The target is ribosome-binding factor A from Pseudomonadota, a bacterial protein that helps the small ribosomal subunit mature. The site spans a helical face, the strands beside it and nearby loops.

Target sequence: MAKESSRTYRVADQIQRELADILRSGVKDPRLPEMVTISDVSVSRDLSVATIYFTLVDKERRQDADFVLNRAAGFIRTELSRRIQLRSVPQLRFRYDDSIEKGEHIESLIQSALESDRYSRN

The starting binder is an antibody Fv: VH: EVKLLESGPGLVAPSESLSITCTISGFSMSTSVFSWIRQPPGKGLEWLGVILAAGYTDFNSLFKSRLSITRDNSKSQVFLEMDSLQTDDTAMYYCAKLGGSYDPEYWGQGTSVTVSS VL: EIVMTQSPKFMSTSIGDRVNITCKATQNVELFLTWYQQKPGQSPQALIFLTDDRDTGVPARFTGSGSGTDFTLTINNVKSEDLADYFCLQDSNNEFTFGSGTKLEIK

Here is the predicted structure of the unmutated complex.
């Protein structure tokens, strides 16, 4: 477990670094929103699949980015294979990272509960 | 809940144009990607094209010269236009909203279009 | 051009059975395969995205597997409401290509 976790973290970290560069300079699709940032990479235990989480400044374009990135996944994987010394590069899945939106929602629920509790005790 | 409703002419004469309106409710247009798909009677599904939230389009290469897809976010509508219809364009026409996995997830009930003289 | 071939074209099964429906691509489509169910007289409904990711509300008895060119939809413990046509869809290459379809009948 520890060795497998360390190996998957090293692969994920390497993928994240190379993908950041590939997205910055290599993907020239006008449909892709600007300022796509990779926030995390999760690699499956058998190293066959990597889930690439991304964020955007313009979150209204998140589904556009999802569409464009995943349709370019084969091209991006080929570019990745030229940069990473792995026998087999994982297949790529891109997903919008909604953790910030979820965190804001949870905070709003907490504030609503605290406000309700405060009034009830007062 | 997301709802999509197609509205089209029903019957079209050969060589004429088709216009179908998809009206969306229960979801934000500004983030949504839509696709048009058709199903000829007793046959499988054929993808026609897609329109992104920013208005970019892409089309099935077999139909690209005859298709136009546009959207009006303020009216919650997506439009399909197809030129030079022939009898083999007879089909059920669907609009669909793509989900977070970038494939069609929510489908309308479809509108039947018959091309006949 | 990527062609998606489904097998079998027709299948008749009994309630409670386990059913496998396959979809084969002429080129590597990676994980970008979706399964749809179309009940008689209805529009398609999504079952499974990205090979194995069930859509919200889809029963766990529907599972997907595969990668690359070979994909399988498995229906465990078939129920009467599973009478439908089933389609795969690939979208790995800027075009959507639907499979030829499988008609599932319940004895």
């Amino acid at each position: 477990m520890a060795k497998e976790s360390s190996r998957t973290y090293r692969v994920a970290d390497q993928i994240q670094r190379e993908l950041a560069d590939i997205l910055r300079s290599g993907v020239k699709d006008p449909r892709l929103p600007e300022m796509v940032t990779i926030s995390d990479v999760s690699v499956s235990r058998d190293l066959s699949v990597a889930t690439i989480y991304f964020t955007l400044v313009d979150k209204e374009r998140r589904q556009d980015a999802d569409f464009v990135l995943n349709r370019a996944a084969g091209f991006i994987r080929t570019e990745l294979s030229r940069r990473i010394q792995l026998r087999s590069v994982p297949q790529l899945r891109f997903r919008y990272d909604d953790s910030i939106e979820k965190g804001e929602h949870i905070e709003s629920l907490i504030q609503s509960a605290l406000e309700s509790d405060r009034y009830s005790r007062n | 809940e997301v709802k999509l409703l197609e509205s089209g002419p029903g019957l079209v004469a050969p060589s004429e144009s088709l216009s179908i309106t998809c009206t969306i409710s229960g979801f934000s247009m500004s983030t949504s990607v839509f696709s048009w798909i058709r199903q000829p009677p007793g046959k499988g599904l054929e993808w026609l094209g897609v329109i992104l939230a920013a208005g970019y389009t892409d089309f099935n290469s077999l139909f690209k010269s005859r298709l136009s897809i546009t959207r009006d976010n303020s009216k919650s509508q997506v439009f399909l236009e197809m030129d030079s219809l022939q009898t083999d364009d007879t089909a059920m026409y669907y609009c669909a909203k793509l989900g977070g996995s970038y494939d069609p997830e929510y489908w309308g009930q479809g509108t039947s279009v018959t091309v006949s003289s | 051009e990527i062609v998606m071939t489904q097998s079998p074209k027709f299948m008749s099964t009994s309630i409670g059975d386990r059913v496998n429906i396959t979809c084969k691509a002429t080129q590597n489509v990676e994980l970008f395969l979706t399964w749809y169910q179309q009940k008689p007289g209805q529009s398609p409904q999504a079952l499974i995205f990205l090979t194995d990711d069930r859509d919200t509300g889809v029963p766990a008895r529907f599972t997907g597997s595969g990668s690359g060119t070979d994909f399988t939809l498995t229906i465990n413990n078939v129920k009467s409401e599973d009478l439908a046509d089933y389609f795969c869809l690939q979208d790995s290459n800027n075009e959507f290509t639907f499979g030829s379809g499988t008609k599932l009948e319940i004895k």

Binder residues are marked HC (heavy chain) or LC (light chain), and unmarked residues belong to the target. Numbering runs sequentially along each chain. Every structure here, like every gain, loss or tie, is a computed estimate and not a measurement.

Problem: LC Glu30, in CDR-L1, lightly touches the target's Gly74, Arg77, Gln91 and Leu92. What does LC E30L do?

Solution: It comes out far behind the start in the prediction, with no reliable placement on the target. Leucine cannot offset the positive charge of Arg77, so the glutamate may matter more than its light contacts suggest. The start remains the working design.

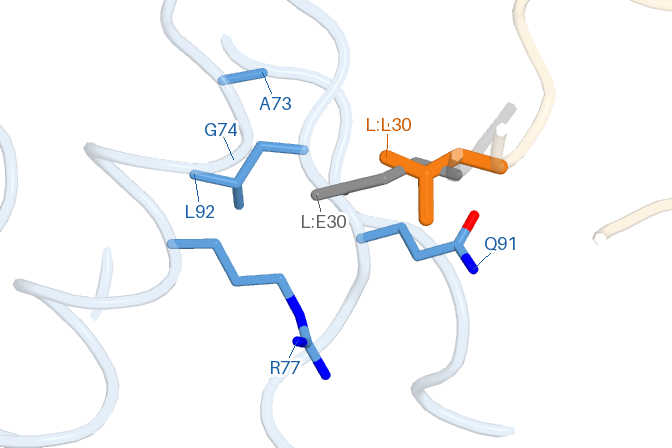
LC E30L is shown near Gly74, Arg77, Gln91 and Leu92, with the old side chain gray, the new one orange and target residues blue. Here and below, any dashes link polar atoms that lie close in one sampled model; the discussion ignores those that don't recur across predictions.

Problem: HC Ser32 in CDR-H1 grazes Gln63, while HC Asp58 in CDR-H2 forms a salt bridge with Arg31. How does HC S32D/D58R fare?

Solution: The pair scores far below the working design and is dropped. No trustworthy complex emerges. Placing a positive charge opposite Arg31 is a plausible cause, though the two replacements cannot be judged separately.

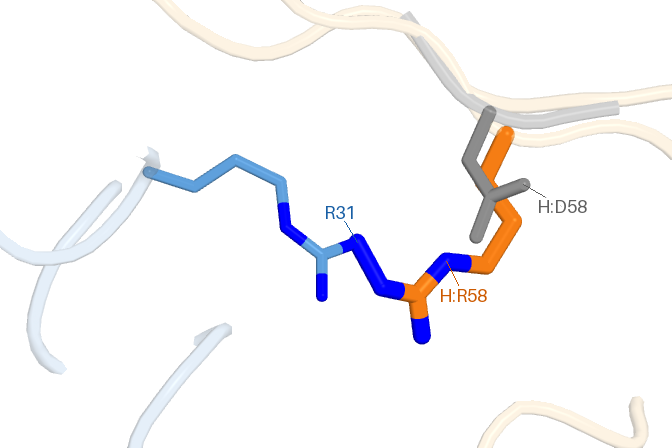
HC D58R appears with the target's Arg31.

Problem: HC Ala53 in CDR-H2 makes a backbone hydrogen bond to Asp64, and LC Asn94 in CDR-L3 brushes Arg31 and Arg71. What follows from HC A53S/LC N94D?

Solution: The prediction puts this variant far behind, and it is set aside. Its position on the target is uncertain, and the old contacts do not explain so large a drop.

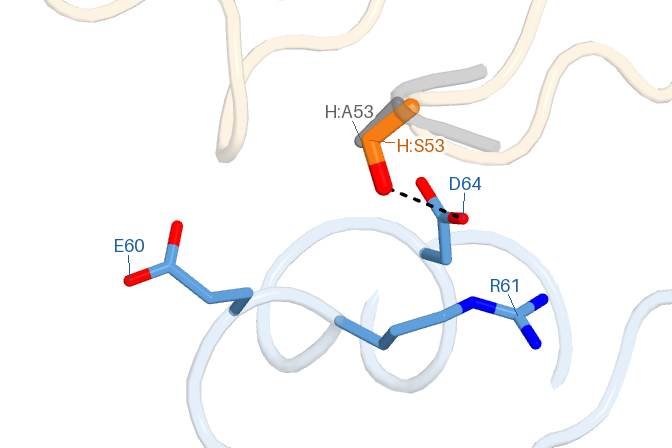
HC A53S is drawn beside Glu60, Arg61 and Asp64.

Problem: HC Tyr102, in CDR-H3, rests against Phe67 and Asn70 on the helical face. What is the effect of HC Y102T?

Solution: It scores above the start and becomes the working design. The threonine keeps the Phe67 contact and meets Asp66 in place of Asn70. A smaller side chain may let the loop settle more easily against the helix.

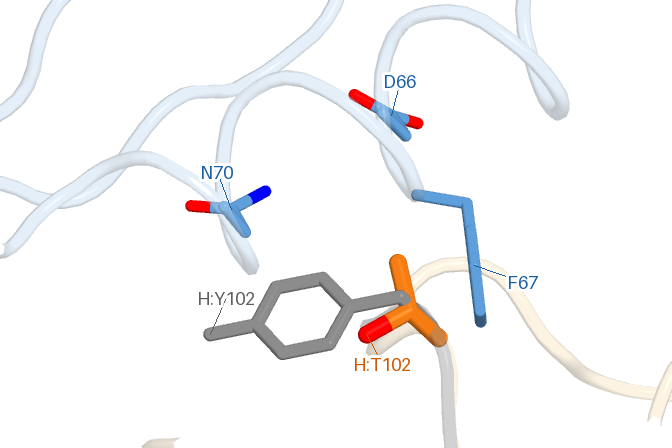
HC Y102T is shown with Asp66, Phe67 and Asn70.

Problem: HC Tyr56, in CDR-H2, lies against Arg31 and hydrogen-bonds to the backbone of Pro30. Where does HC Y56E land?

Solution: Far below the working design, so the tyrosine stays. The complex cannot be modelled with confidence. Glutamate could in principle pair with arginine, but it probably cannot replace the broad surface that a ring offers Arg31.

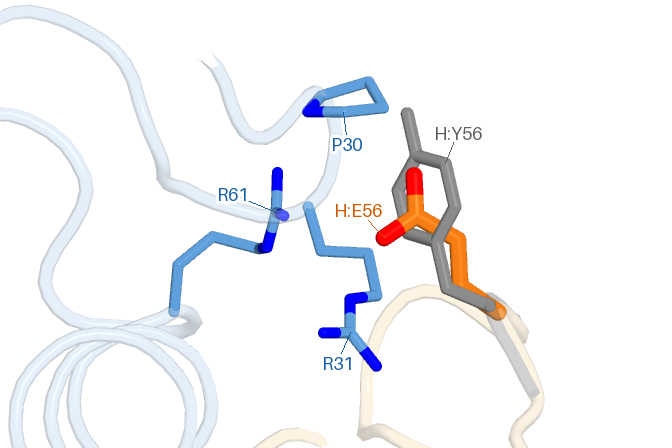
HC Y56E appears alongside Pro30, Arg31 and Arg61.

Problem: HC Gly99, in CDR-H3, just reaches Gln63. What happens with HC G99S?

Solution: The two designs come out about level, and the glycine is retained. The serine finds no lasting partner on the target, which may be why it adds nothing.

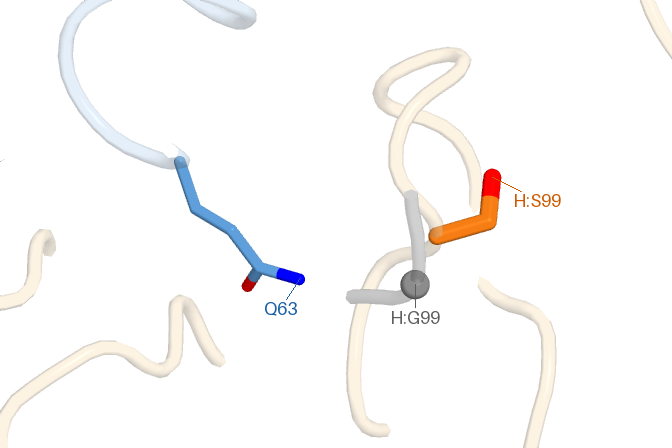
HC G99S is drawn with the target's Gln63.

Problem: HC Tyr56 contacts Pro30 and Arg31, and HC Gly100 in CDR-H3 skims Gln63 and Asp66. How does HC Y56L/G100A compare?

Solution: It comes out behind in the prediction and is not kept. The leucine still leans on Arg31 but loses the hydrogen bond to Pro30, while the alanine only grazes Gln63. Leucine may be a poor substitute for a flat ring, though the alanine could also be responsible.

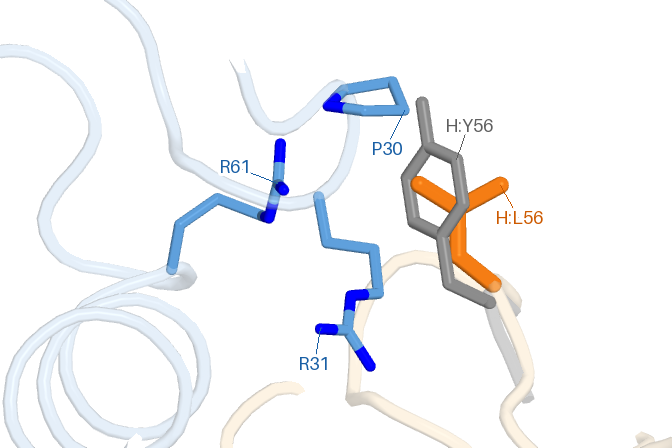
HC Y56L is shown near Pro30, Arg31 and Arg61.

Problem: HC Leu52, in CDR-H2, nestles among Arg31, Asp64 and Phe67. What does HC L52I change?

Solution: The variant scores below the working design, which keeps its leucine. Isoleucine touches the same residues, so the contacts alone do not explain the loss. Its branch sits closer to the backbone and may fit this space less well.

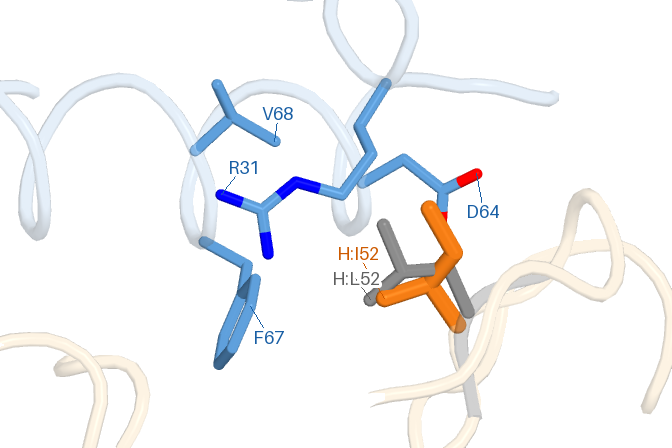
HC L52I appears among Arg31, Asp64, Phe67 and Val68.

Problem: In CDR-H2, HC Val50 touches Phe67 and the backbone of HC Ala53 bonds to Asp64. What comes of HC V50P/A53P?

Solution: This trial falls far behind in the prediction and is discarded, with no dependable bound structure. Proline restricts the backbone and lacks an amide hydrogen, so either replacement could distort the loop, and the second could remove the bond to Asp64.

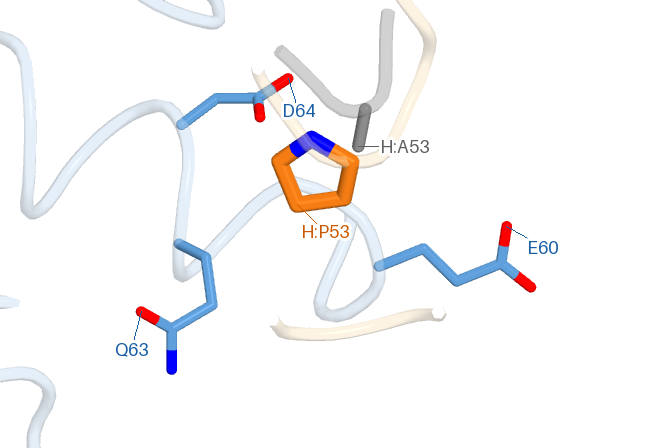
HC A53P is drawn near Glu60, Gln63 and Asp64.

Problem: In the working design, LC Asn94 makes a backbone hydrogen bond to Arg71. How does LC N94D do on its own?

Solution: It comes out ahead in the prediction and joins HC Y102T in the working design. The aspartate forms a salt bridge with Arg31, and elsewhere LC Asp53 regains one with Arg95. A negative charge likely suits this arginine-rich patch, even though the same replacement was part of a losing pair in an earlier background.

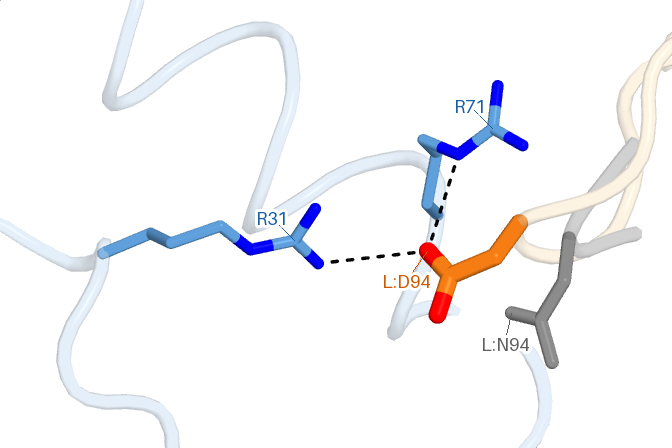
LC N94D is shown with Arg31 and Arg71.

Problem: HC Tyr56 still bonds to the Pro30 backbone and lies on Arg31, while HC Gly100 brushes Asp66. What about HC Y56F/G100S?

Solution: The pair scores above the working design, and both are carried forward. The phenylalanine sits against Pro30 and Arg31, the serine lightly touches Gln63 and Asp66, and HC Gly99 gains a backbone hydrogen bond to Gln63. Together with the glutamate and leucine trials, this suggests that the ring at HC position 56 matters more than its hydroxyl, although neither replacement can claim the gain alone.

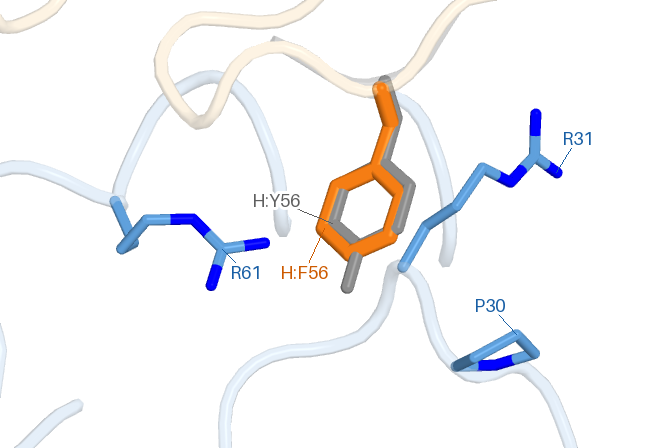
HC Y56F appears beside Pro30, Arg31 and Arg61.

Problem: HC Glu105 in CDR-H3 has no consistent contact with the target, and LC Asn93 in CDR-L3 only grazes Arg71. What does HC E105G/LC N93T do?

Solution: The prediction places it ahead, making it the working design. Neither new residue adds a contact, but the interface shifts. HC Thr31 and HC Lys97 gain hydrogen bonds to Gln63, and HC Ser101 meets Arg95. Meanwhile HC Val33 and HC Gly99 lose their backbone bonds to Gln63, and HC Thr102 leaves Asp66. The benefit may be indirect, through a repositioned CDR-H3, and cannot be assigned to either replacement.

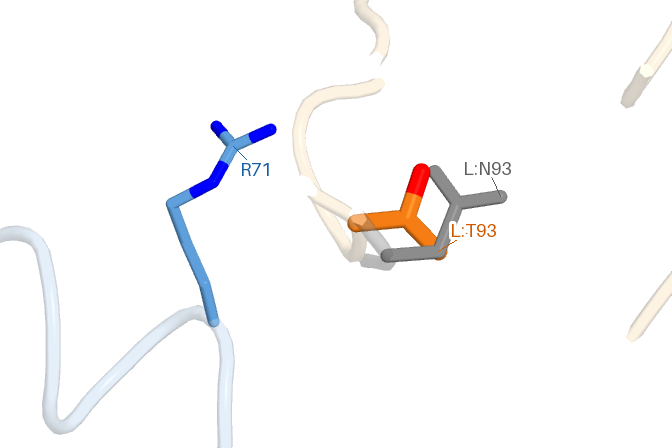
LC N93T is drawn with the target's Arg71.

Problem: HC Ala53 holds Asp64 through a backbone hydrogen bond. How does HC A53S fare as a single replacement?

Solution: It roughly ties with the working design, so the alanine stays. The serine preserves the backbone bond and adds a side-chain bond to Asp64, but LC Asp91 loses its backbone bond to Arg71, perhaps cancelling any benefit. Since LC Asp94 is present too, the earlier drop with this pair seems to depend on the surrounding sequence.

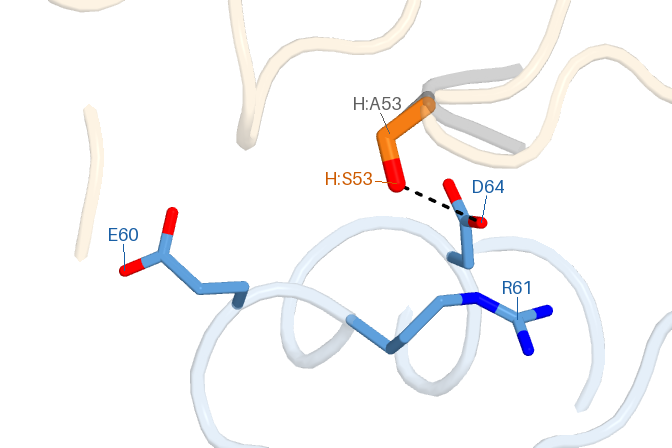
HC A53S is shown alongside Glu60, Arg61 and Asp64.

Problem: HC Thr31, in CDR-H1, rests on Glu60 and hydrogen-bonds to Gln63 through both backbone and side chain. What is the result of HC T31S?

Solution: The prediction hardly moves, and the threonine is kept. The serine still touches Glu60 and hydrogen-bonds to Arg62 and Gln63. The hydroxyl common to both residues is probably the useful part.

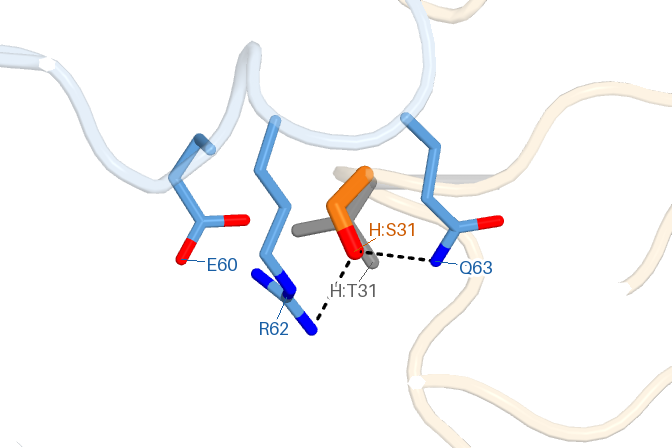
HC T31S appears with Glu60, Arg62 and Gln63.

Problem: HC Ala53 has its backbone bond to Asp64, and LC Leu31 in CDR-L1 lies across the strand residues Val49, Gln91 and Arg93. Where does HC A53S/LC L31I come out?

Solution: It scores about even with the working design and is not adopted. The serine again adds a bond to Asp64, and the isoleucine keeps the leucine's partners. This strand surface seems less particular about branching than the space around HC Leu52.

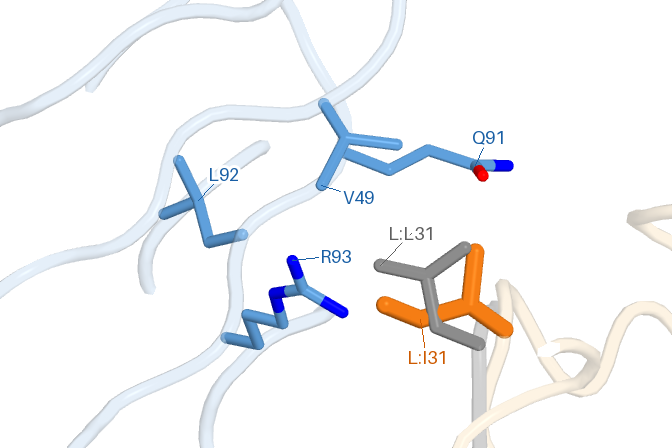
LC L31I is drawn with Val49, Gln91, Leu92 and Arg93.

The best design overall carries HC Y56F/G100S/Y102T/E105G and LC N93T/N94D. It comes out far ahead of the start in the prediction, with a confidently modelled interface.

Final sequence: VH: EVKLLESGPGLVAPSESLSITCTISGFSMSTSVFSWIRQPPGKGLEWLGVILAAGFTDFNSLFKSRLSITRDNSKSQVFLEMDSLQTDDTAMYYCAKLGSSTDPGYWGQGTSVTVSS VL: EIVMTQSPKFMSTSIGDRVNITCKATQNVELFLTWYQQKPGQSPQALIFLTDDRDTGVPARFTGSGSGTDFTLTINNVKSEDLADYFCLQDSTDEFTFGSGTKLEIK

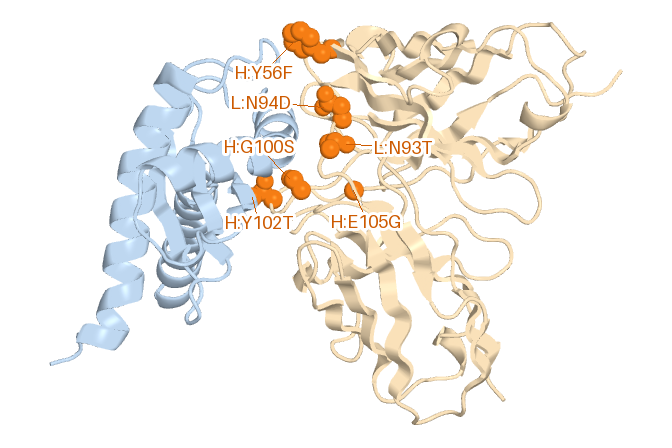
The whole final complex shows the target in pale blue and the binder in pale orange, with side chains that differ from the start as orange spheres.

The predictions favor a binder that surrounds the target's Phe67 with hydrophobic side chains, here HC Val50, HC Leu52, HC Leu98 and LC Phe96, and meets the nearby arginines with acids. In the final model, LC Glu30 pairs with Arg77, LC Asp52 with Arg93, LC Asp53 with Arg95, LC Asp94 with Arg31 and HC Asp103 with Arg62. Hydrogen bonds complete the interface, reaching Asp64 from the CDR-H2 backbone and Gln63 from CDR-H1 and CDR-H3.

They also favor leucine over isoleucine at HC position 52, threonine over tyrosine at HC position 102 and, apparently, an aromatic ring at HC position 56 against Arg31. Serine or threonine serves at HC position 31, and leucine or isoleucine at LC position 31. The replacements to avoid are those that remove the acid facing Arg77 or the ring facing Arg31 and, on the evidence of paired changes, those that put a positive charge opposite Arg31 or prolines in CDR-H2.